# Side-chain substitutions in a nanobody against a HEPN domain protein

The target is an Apea-like HEPN domain-containing protein from *Saccharophagus degradans*, possibly a single domain of it: MKIYLSCYKCNHQKKYPSTLVDNGIYELACENGHKISICLQQTKFEQLYEISLNAIIDGYFREAVASMNAAIERFYEFYIEFVMTENKRGDTFDDVWKRVSSQSERQLGAYIFLYTLKNNRIPPLLSNNKVSFRNSVVHEGEFPTADKTTDFCKSATDVIVPVLKEMKGEWDIFRAVRIRDMTEKYGAPSLNEDVQLESPISCLEAIENGATFEQTLKMLASMRNA

The starting binder is a 124-residue nanobody: QVQLQESGGGLVQAGGSLRLSCAASEHTDNLAAVGWFRQAPGKEREFVAAINTKGGSTYYADSVKGRFTISRDNAKRTQYLQMSSLKPEDTAVYYCAASFLSNVRLLERTAFYWGQGTQVTVSS

Folding the sequences together gives this model.
Amino acid sequence: MKIYLSCYKCNHQKKYPSTLVDNGIYELACENGHKISICLQQTKFEQLYEISLNAIIDGYFREAVASMNAAIERFYEFYIEFVMTENKRGDTFDDVWKRVSSQSERQLGAYIFLYTLKNNRIPPLLSNNKVSFRNSVVHEGEFPTADKTTDFCKSATDVIVPVLKEMKGEWDIFRAVRIRDMTEKYGAPSLNEDVQLESPISCLEAIENGATFEQTLKMLASMRNA
Amino acid sequence: QVQLQESGGGLVQAGGSLRLSCAASEHTDNLAAVGWFRQAPGKEREFVAAINTKGGSTYYADSVKGRFTISRDNAKRTQYLQMSSLKPEDTAVYYCAASFLSNVRLLERTAFYWGQGTQVTVSS
Repeated sequence: MKIYLSCYKCNHQKKYPSTLVDNGIYELACENGHKISICLQQTKFEQLYEISLNAIIDGYFREAVASMNAAIERFYEFYIEFVMTENKRGDTFDDVWKRVSSQSERQLGAYIFLYTLKNNRIPPLLSNNKVSFRNSVVHEGEFPTADKTTDFCKSATDVIVPVLKEMKGEWDIFRAVRIRDMTEKYGAPSLNEDVQLESPISCLEAIENGATFEQTLKMLASMRNA
Repeated sequence: QVQLQESGGGLVQAGGSLRLSCAASEHTDNLAAVGWFRQAPGKEREFVAAINTKGGSTYYADSVKGRFTISRDNAKRTQYLQMSSLKPEDTAVYYCAASFLSNVRLLERTAFYWGQGTQVTVSS
């Protein structure tokens, strides 16, 4: 997936293409001679969600399912960190996570229990049919149809968005976890010099604000062609 | 389906003032950024002003900064463009636009709903 960076010293007048990097730091030398570092204010689950929707638009349906599954799993990780941070255990998260992170079923189990403890209800989850579909695509190499891919990604969206909206109701905690991930977990540099913080376009934000999945795909496709 | 409707356009003398309104036909509590664009005859559509509906932060084109003020009444789901010190070069069709996304600087690229336009004519 291509991302587009801009220089704040040039008032964002020109877009410079880049690709996602794991450390979250983007170096830009603009045509006017400014040299800046850019840190994206976007979590890994949001980036993987964007990759999945871009893959749908491009007709890479296997890749869309795989990236969406990765988005759900990184969402579970982010939620667990959020709950632990809310309960003043945020600084122990990395050590605890090491005991769970080796298997997706352990990650899911931790998510379900922490969500249920916090909210006194079971979280939205993928149905057994959607889990089986994901496994056949990711592990057995099934070529999914556009309709089945869209249906899976809509189901994944229904897992993430209701919970994400609840988390954003506790904004100070949500922001603290996101900043910690940017600065400590993903290797972003110290923010002590010419670092631009960037808030990129988010398809999840559109859905949180009431767009349908189809409207969000149309919006994303339109933005790519502009 | 959401439709945006502009009103308040018309003829005004240079130096005068005009207030544009944009109302949504239905369910728009979820719009995160709203704004105004304009298109003069033979020119490309250009950004005028935008407002974030949640935080109320604003962004203006340089050509209108200090003269135009955007505001929003979230209870009425209506945005306003107060235009003052109008010049003949402000003559255009004015369009309101709305997006599910909060980034006001990118509203032209992110806008999902557009109005039909209202004519503003500034005579010398």

Residues are numbered sequentially along each chain, without an antibody numbering scheme. All structures and binding effects here are model predictions, not experimental findings.

The site centers on the target's helical residues Glu205, Ala206, Asn209, Gln215, Lys218 and Met219, with Ile201, Gly210, Ala211 and His12 in loops. The nanobody engages it mainly through CDR3, while its CDR1 residue Asn30 rests against Asn209 and Gly210. Each mutant is made from, and compared with, the best design so far, the incumbent.

## 1. p.Phe112Tyr

Taken on its own, p.Phe112Tyr appears binding-neutral in the prediction. The CDR3 phenylalanine lies against the target's Gln215 and Lys218. Tyrosine keeps those contacts and also reaches Met219, so there seems to be room for a hydroxyl but little reward for it. Phe112 stays.

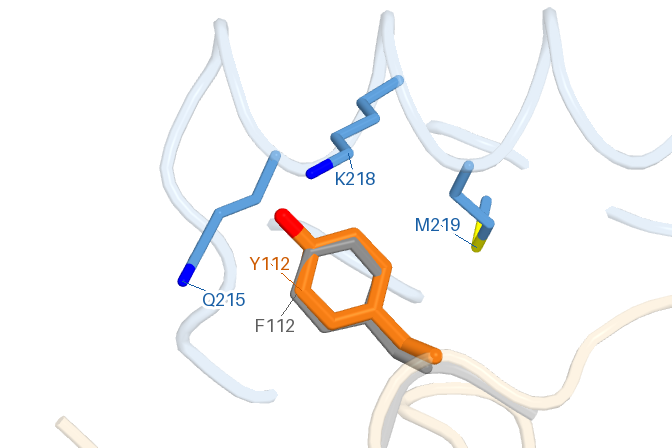
p.Phe112Tyr beside Gln215, Lys218 and Met219, with the old side chain gray, the new one orange and target residues blue. Each close-up shows one of several predicted models, with close polar atoms joined by dashes; the text follows the consensus of the predictions, so the two can differ.

## 2. p.Tyr113His

The p.Tyr113His mutant is predicted to bind neither better nor worse than the incumbent. Tyr113, in CDR3, hydrogen-bonds to the target's Gln215, whereas the shorter histidine finds no consistent partner. That bond probably contributes little, as is common where water competes. Tyr113 stays.

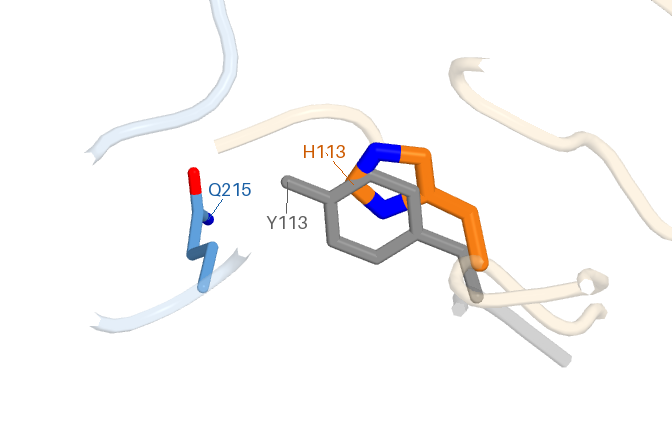
p.Tyr113His beside the target's Gln215.

## 3. p.Leu101Lys

Judged against the incumbent, p.Leu101Lys greatly diminishes predicted binding. The CDR3 leucine nestles among the target's Ile201, Glu205, Ala206 and Met219; with lysine, the complex cannot be placed reliably. Despite the nearby glutamate, this patch is mostly nonpolar, and burying a charge there is probably costly.

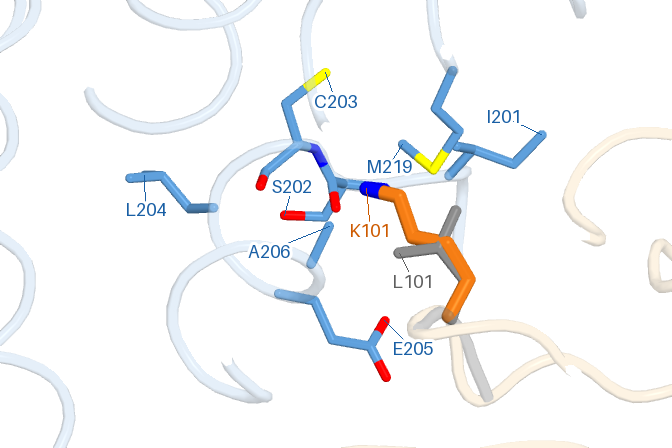
p.Leu101Lys laid onto the earlier design's pose, near the target's Ile201, Glu205, Ala206 and Met219.

## 4. p.Phe112Asp

For p.Phe112Asp, predicted affinity falls sharply. The ring that covered the target's Gln215 and Lys218 is gone, and no dependable binding geometry emerges. Aspartate might in principle pair with that lysine, but the tolerance for tyrosine suggests that a broad packing surface matters more.

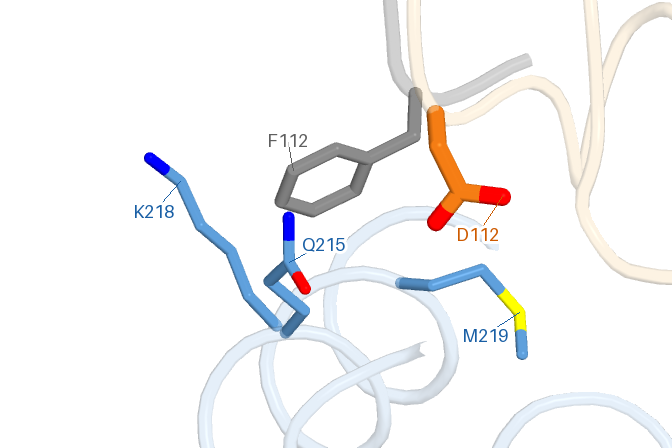
p.Phe112Asp beside the target's Gln215, Lys218 and Met219.

## 5. p.Leu101His

For p.Leu101His, computed binding is far lower. The binder's position becomes uncertain once leucine leaves the patch between the target's Ile201 and Met219. Histidine is largely uncharged, so its polar nitrogens or flat shape may be enough to spoil the fit.

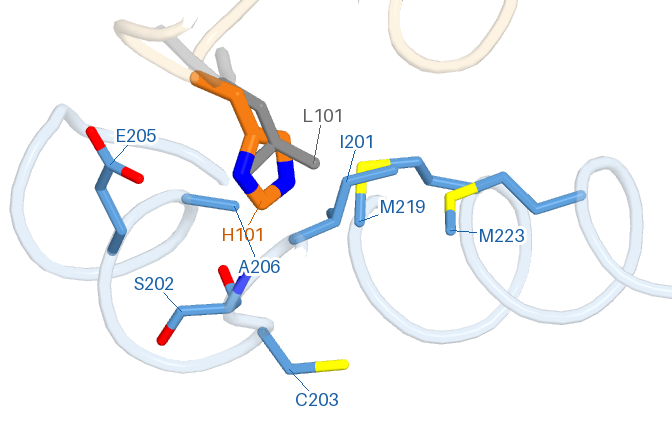
p.Leu101His near the target's Ile201, Glu205, Ala206 and Met219.

## 6. p.Phe100Asp

By itself, p.Phe100Asp appears to strongly disfavor predicted binding. Phe100, in CDR3, sits against the target's Ala206, Ala211 and Gln215, with a backbone hydrogen bond to Asn209. The mutant has no convincing docked arrangement. Alanine methyl groups suit an aromatic ring but offer a carboxylate nothing in exchange for its water, which likely explains the loss.

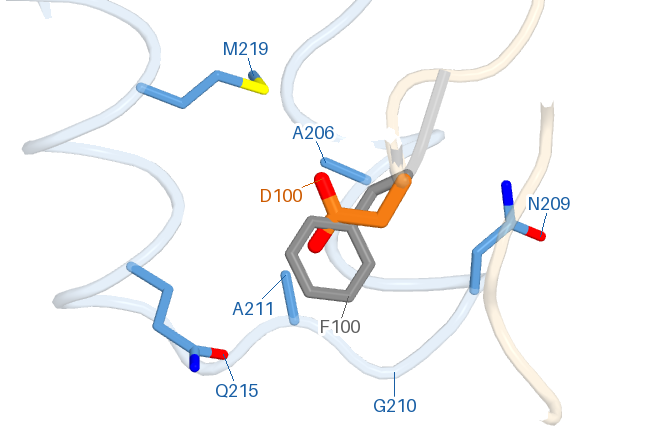
p.Phe100Asp laid onto the earlier design's pose, near the target's Ala206, Asn209, Ala211 and Gln215.

## 7. p.Leu101Gln

The p.Leu101Gln mutant is modelled as a much worse binder than the incumbent. Leucine's fit against the target's Ile201, Ala206 and Met219 gives way to an ill-defined complex. Glutamine is neutral and similar in size, which points to polarity as the problem.

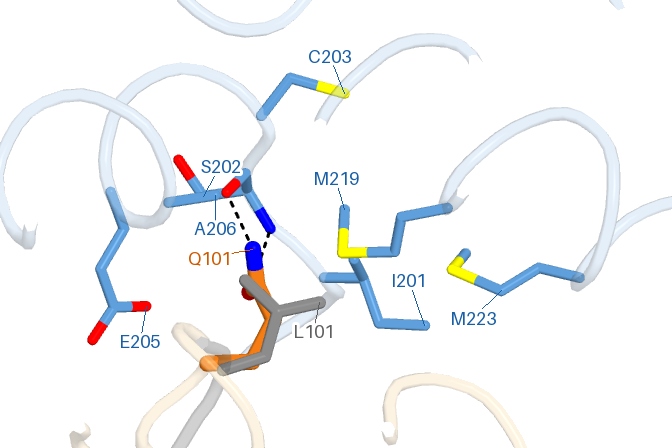
p.Leu101Gln near the target's Ile201, Glu205, Ala206 and Met219.

## 8. p.Leu101Arg

Against the incumbent, p.Leu101Arg greatly reduces expected binding. No trustworthy placement replaces the one anchored by leucine. Arginine is long and strongly hydrated, and any attraction to the target's Glu205 apparently cannot make up for the lost hydrophobic contact. Leu101 stays.

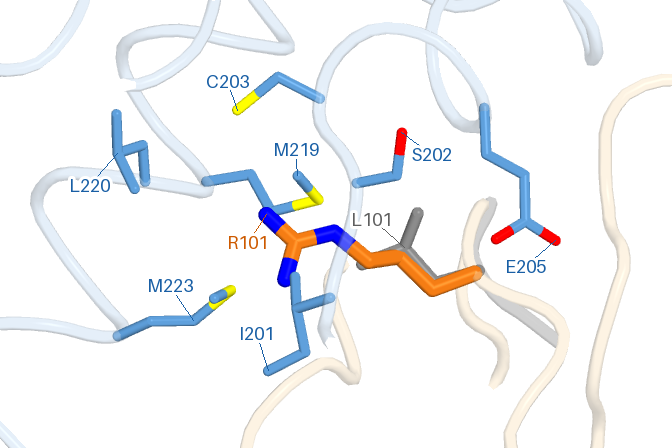
p.Leu101Arg laid onto the earlier design's pose, near the target's Ile201, Glu205 and Met219.

## 9. p.Ser102Leu

For p.Ser102Leu, modelled affinity falls. This CDR3 serine hydrogen-bonds to the target's Glu205 through both backbone and hydroxyl, and the leucine mutant docks only ambiguously. Leucine removes a donor and puts nonpolar bulk beside a carboxylate, either of which could be responsible. Ser102 stays.

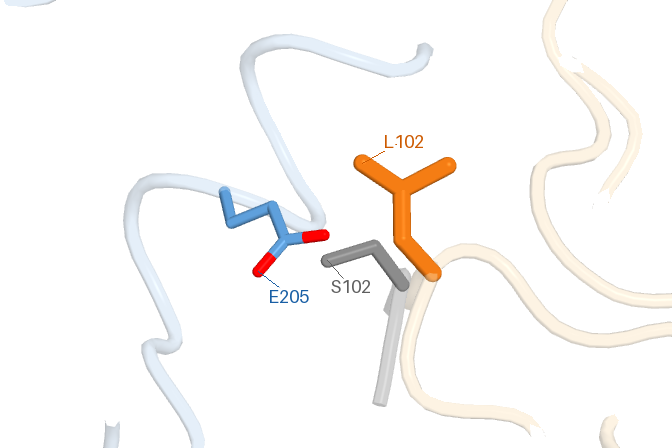
p.Ser102Leu beside the target's Glu205.

## 10. p.Leu106Gln

For p.Leu106Gln, predicted binding is higher. At this CDR3 position both side chains lean on the target's Ile201, while the binder's Asn30 loses touch with Gly210. These contacts do not explain the gain, though a partly exposed position could suit glutamine, which packs with its methylenes and leaves its amide in water. This mutant becomes the incumbent.

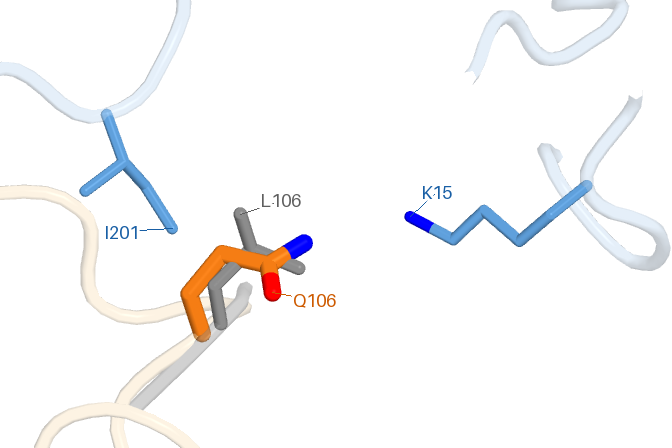
p.Leu106Gln beside the target's Lys15 and Ile201.

## 11. p.Leu101Ile

Taken on its own, p.Leu101Ile appears to favor binding in the model. Isoleucine meets the same target residues as leucine: Ile201, Glu205, Ala206 and Met219. The contacts therefore leave the improvement unexplained, although branching nearer the backbone may refine the fit or steady the loop without adding polarity. Ile101 joins Gln106 in the incumbent.

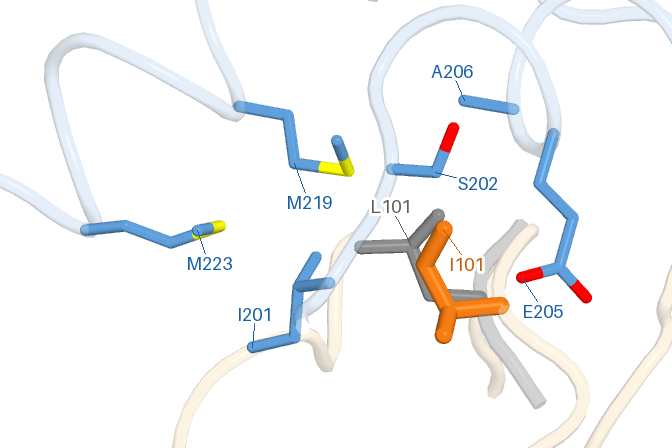
p.Leu101Ile among the target's Ile201, Glu205, Ala206 and Met219.

## 12. p.Ile101Gln

The p.Ile101Gln mutant looks like a far worse binder than the incumbent in the prediction. Glutamine still touches the target's Ile201 and Met219, and now meets Ser202 and hydrogen-bonds to its backbone, but it gives up Glu205 and Ala206. The binder's Arg109 also ceases to crowd the like-charged Lys15 of the target. Apparently neither the new bond nor that relief repays the loss of a fully nonpolar side chain.

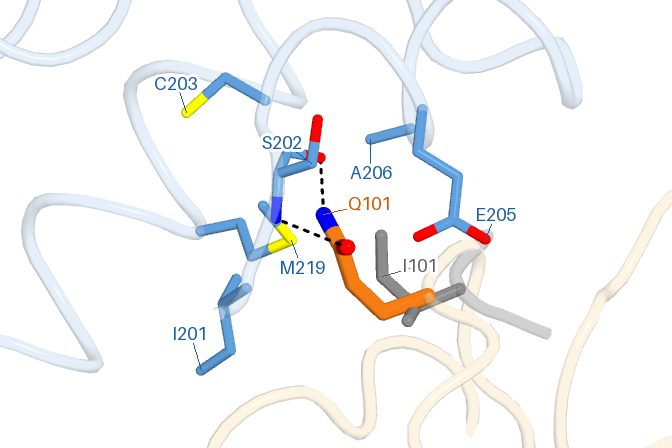
p.Ile101Gln near the target's Ile201, Ser202, Ala206 and Met219.

## 13. p.Ile101Arg

Judged against the incumbent, p.Ile101Arg severely weakens computed binding. Isoleucine's seat among the target's Ile201, Ala206 and Met219 is lost, and the binding mode is left unresolved. Having Gln106 in the loop seems to make a bulky cation no more welcome here. Ile101 stays.

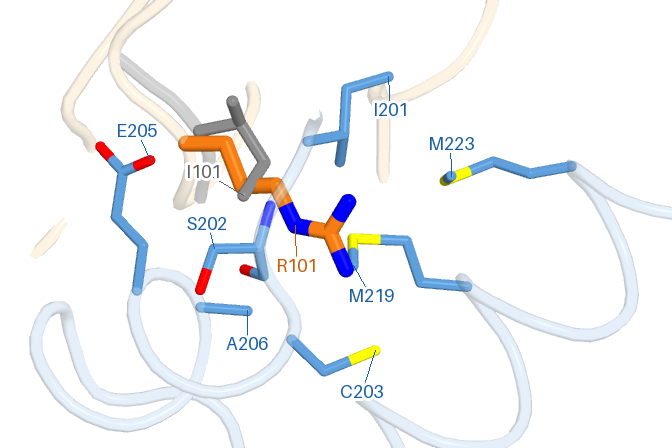
p.Ile101Arg laid onto the earlier design's pose, near the target's Ile201, Glu205, Ala206 and Met219.

## 14. p.Arg105Tyr

For p.Arg105Tyr, predicted affinity rises. Arg105, in CDR3, hydrogen-bonded to the target's His12 at the start but has no stable partner in the incumbent. Tyrosine packs against His12, and its backbone hydrogen-bonds to Lys15. The binder's Tyr59, in CDR2, also gains packing against Asn11 and hydrogen bonds to the backbone of Asn11 and His12.

Meanwhile the binder's Ile101 loses contact with Glu205, Phe112 leaves Lys218, and Arg109 no longer crowds Lys15. The interface seems to resettle toward the target's His12 loop, plausibly because a neutral ring suits its histidine and lysine better than a flexible cation does. Tyr105 is carried forward.

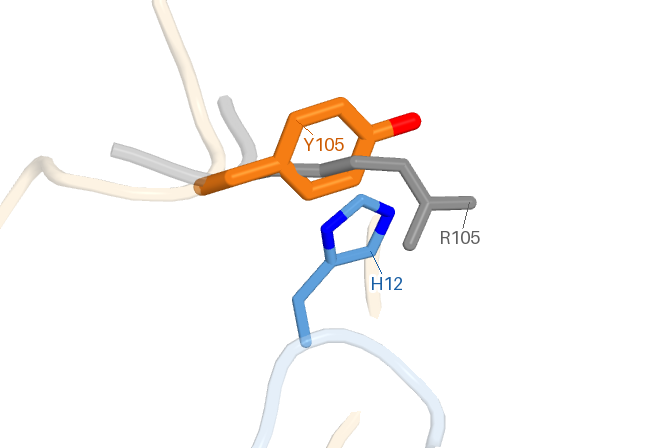
p.Arg105Tyr beside the target's His12, with the old binder laid onto the new pose.

## 15. p.Ile101Ser

For p.Ile101Ser, expected binding is far lower. Isoleucine contacts the target's Ile201, Ala206 and Met219, whereas serine only grazes Ile201 and Glu205. The binder's Phe100 loses packing against Asn209, and Phe112 against Ala206 and Ala211.

New contacts from the binder's Asn30 to Gly210, Lys65 to Asn11 and Thr110 to Met223 do not compensate. A small polar residue probably leaves the patch underfilled and unsettles the neighboring rings. Ile101 stays.

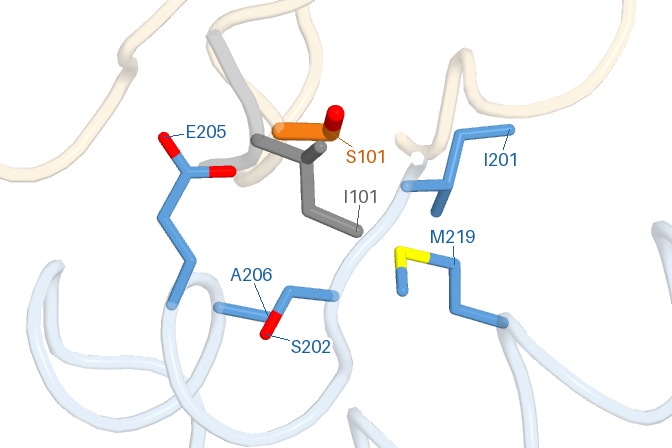
p.Ile101Ser near the target's Ile201, Glu205, Ala206 and Met219.

## 16. p.Tyr59Phe

By itself, p.Tyr59Phe appears neutral for predicted binding. The CDR2 ring still rests on the target's Asn11 and His12, but the hydrogen bonds to their backbone disappear with the hydroxyl. Elsewhere, the binder's Lys65 gains a hydrogen bond to Asn11 and Ile101 loses contact with Met219. The hydroxyl seems dispensable, though the new bond may mask its loss. Tyr59 stays.

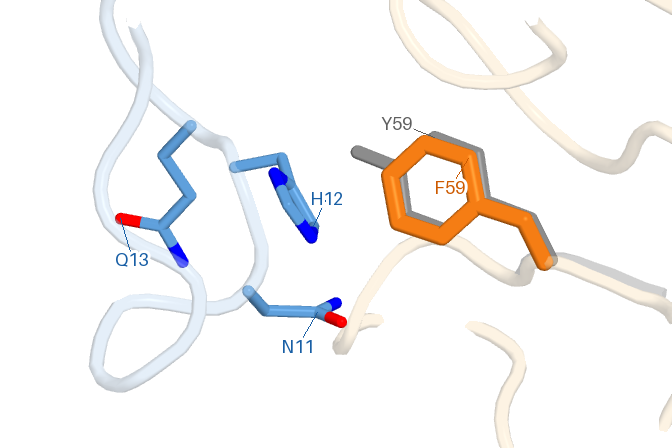
p.Tyr59Phe beside the target's Asn11, His12 and Gln13.

## The final design and the target's preferences

The best design combines p.Leu101Ile, p.Arg105Tyr and p.Leu106Gln: QVQLQESGGGLVQAGGSLRLSCAASEHTDNLAAVGWFRQAPGKEREFVAAINTKGGSTYYADSVKGRFTISRDNAKRTQYLQMSSLKPEDTAVYYCAASFISNVYQLERTAFYWGQGTQVTVSS

It is predicted to bind far better than the starting nanobody, with a confidently modelled interface. In this complex the binder's Gln106 hydrogen-bonds to the backbone of Tyr4, Arg109 packs against Tyr4 and Met223, and framework residues Tyr60 and Asp62 hydrogen-bond to Asn11.

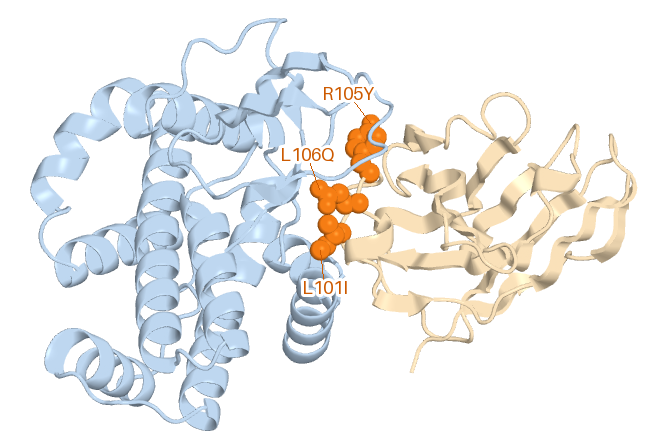
The whole final complex, target pale blue and binder pale orange, with side chains that differ from the start as orange spheres.

The predictions favor a hydrophobic core in CDR3. Binder position 101 needs a branched aliphatic side chain against the target's Ile201, Ala206 and Met219, with isoleucine preferred to leucine. Aromatic rings suit the flanking positions: phenylalanine at 100, and phenylalanine or tyrosine at 112. Beside this core, serine at 102 is favored as a small hydrogen-bond donor to Glu205.

Toward the target's His12 and Lys15, the predictions favor tyrosine over arginine at binder position 105 and glutamine over leucine at 106. They are more permissive at 59, which accepts phenylalanine, and at 113, which accepts histidine. They argue against polar or charged residues at 101, aspartate at 100 or 112, and leucine at 102, even where a nearby target charge makes a salt bridge look tempting.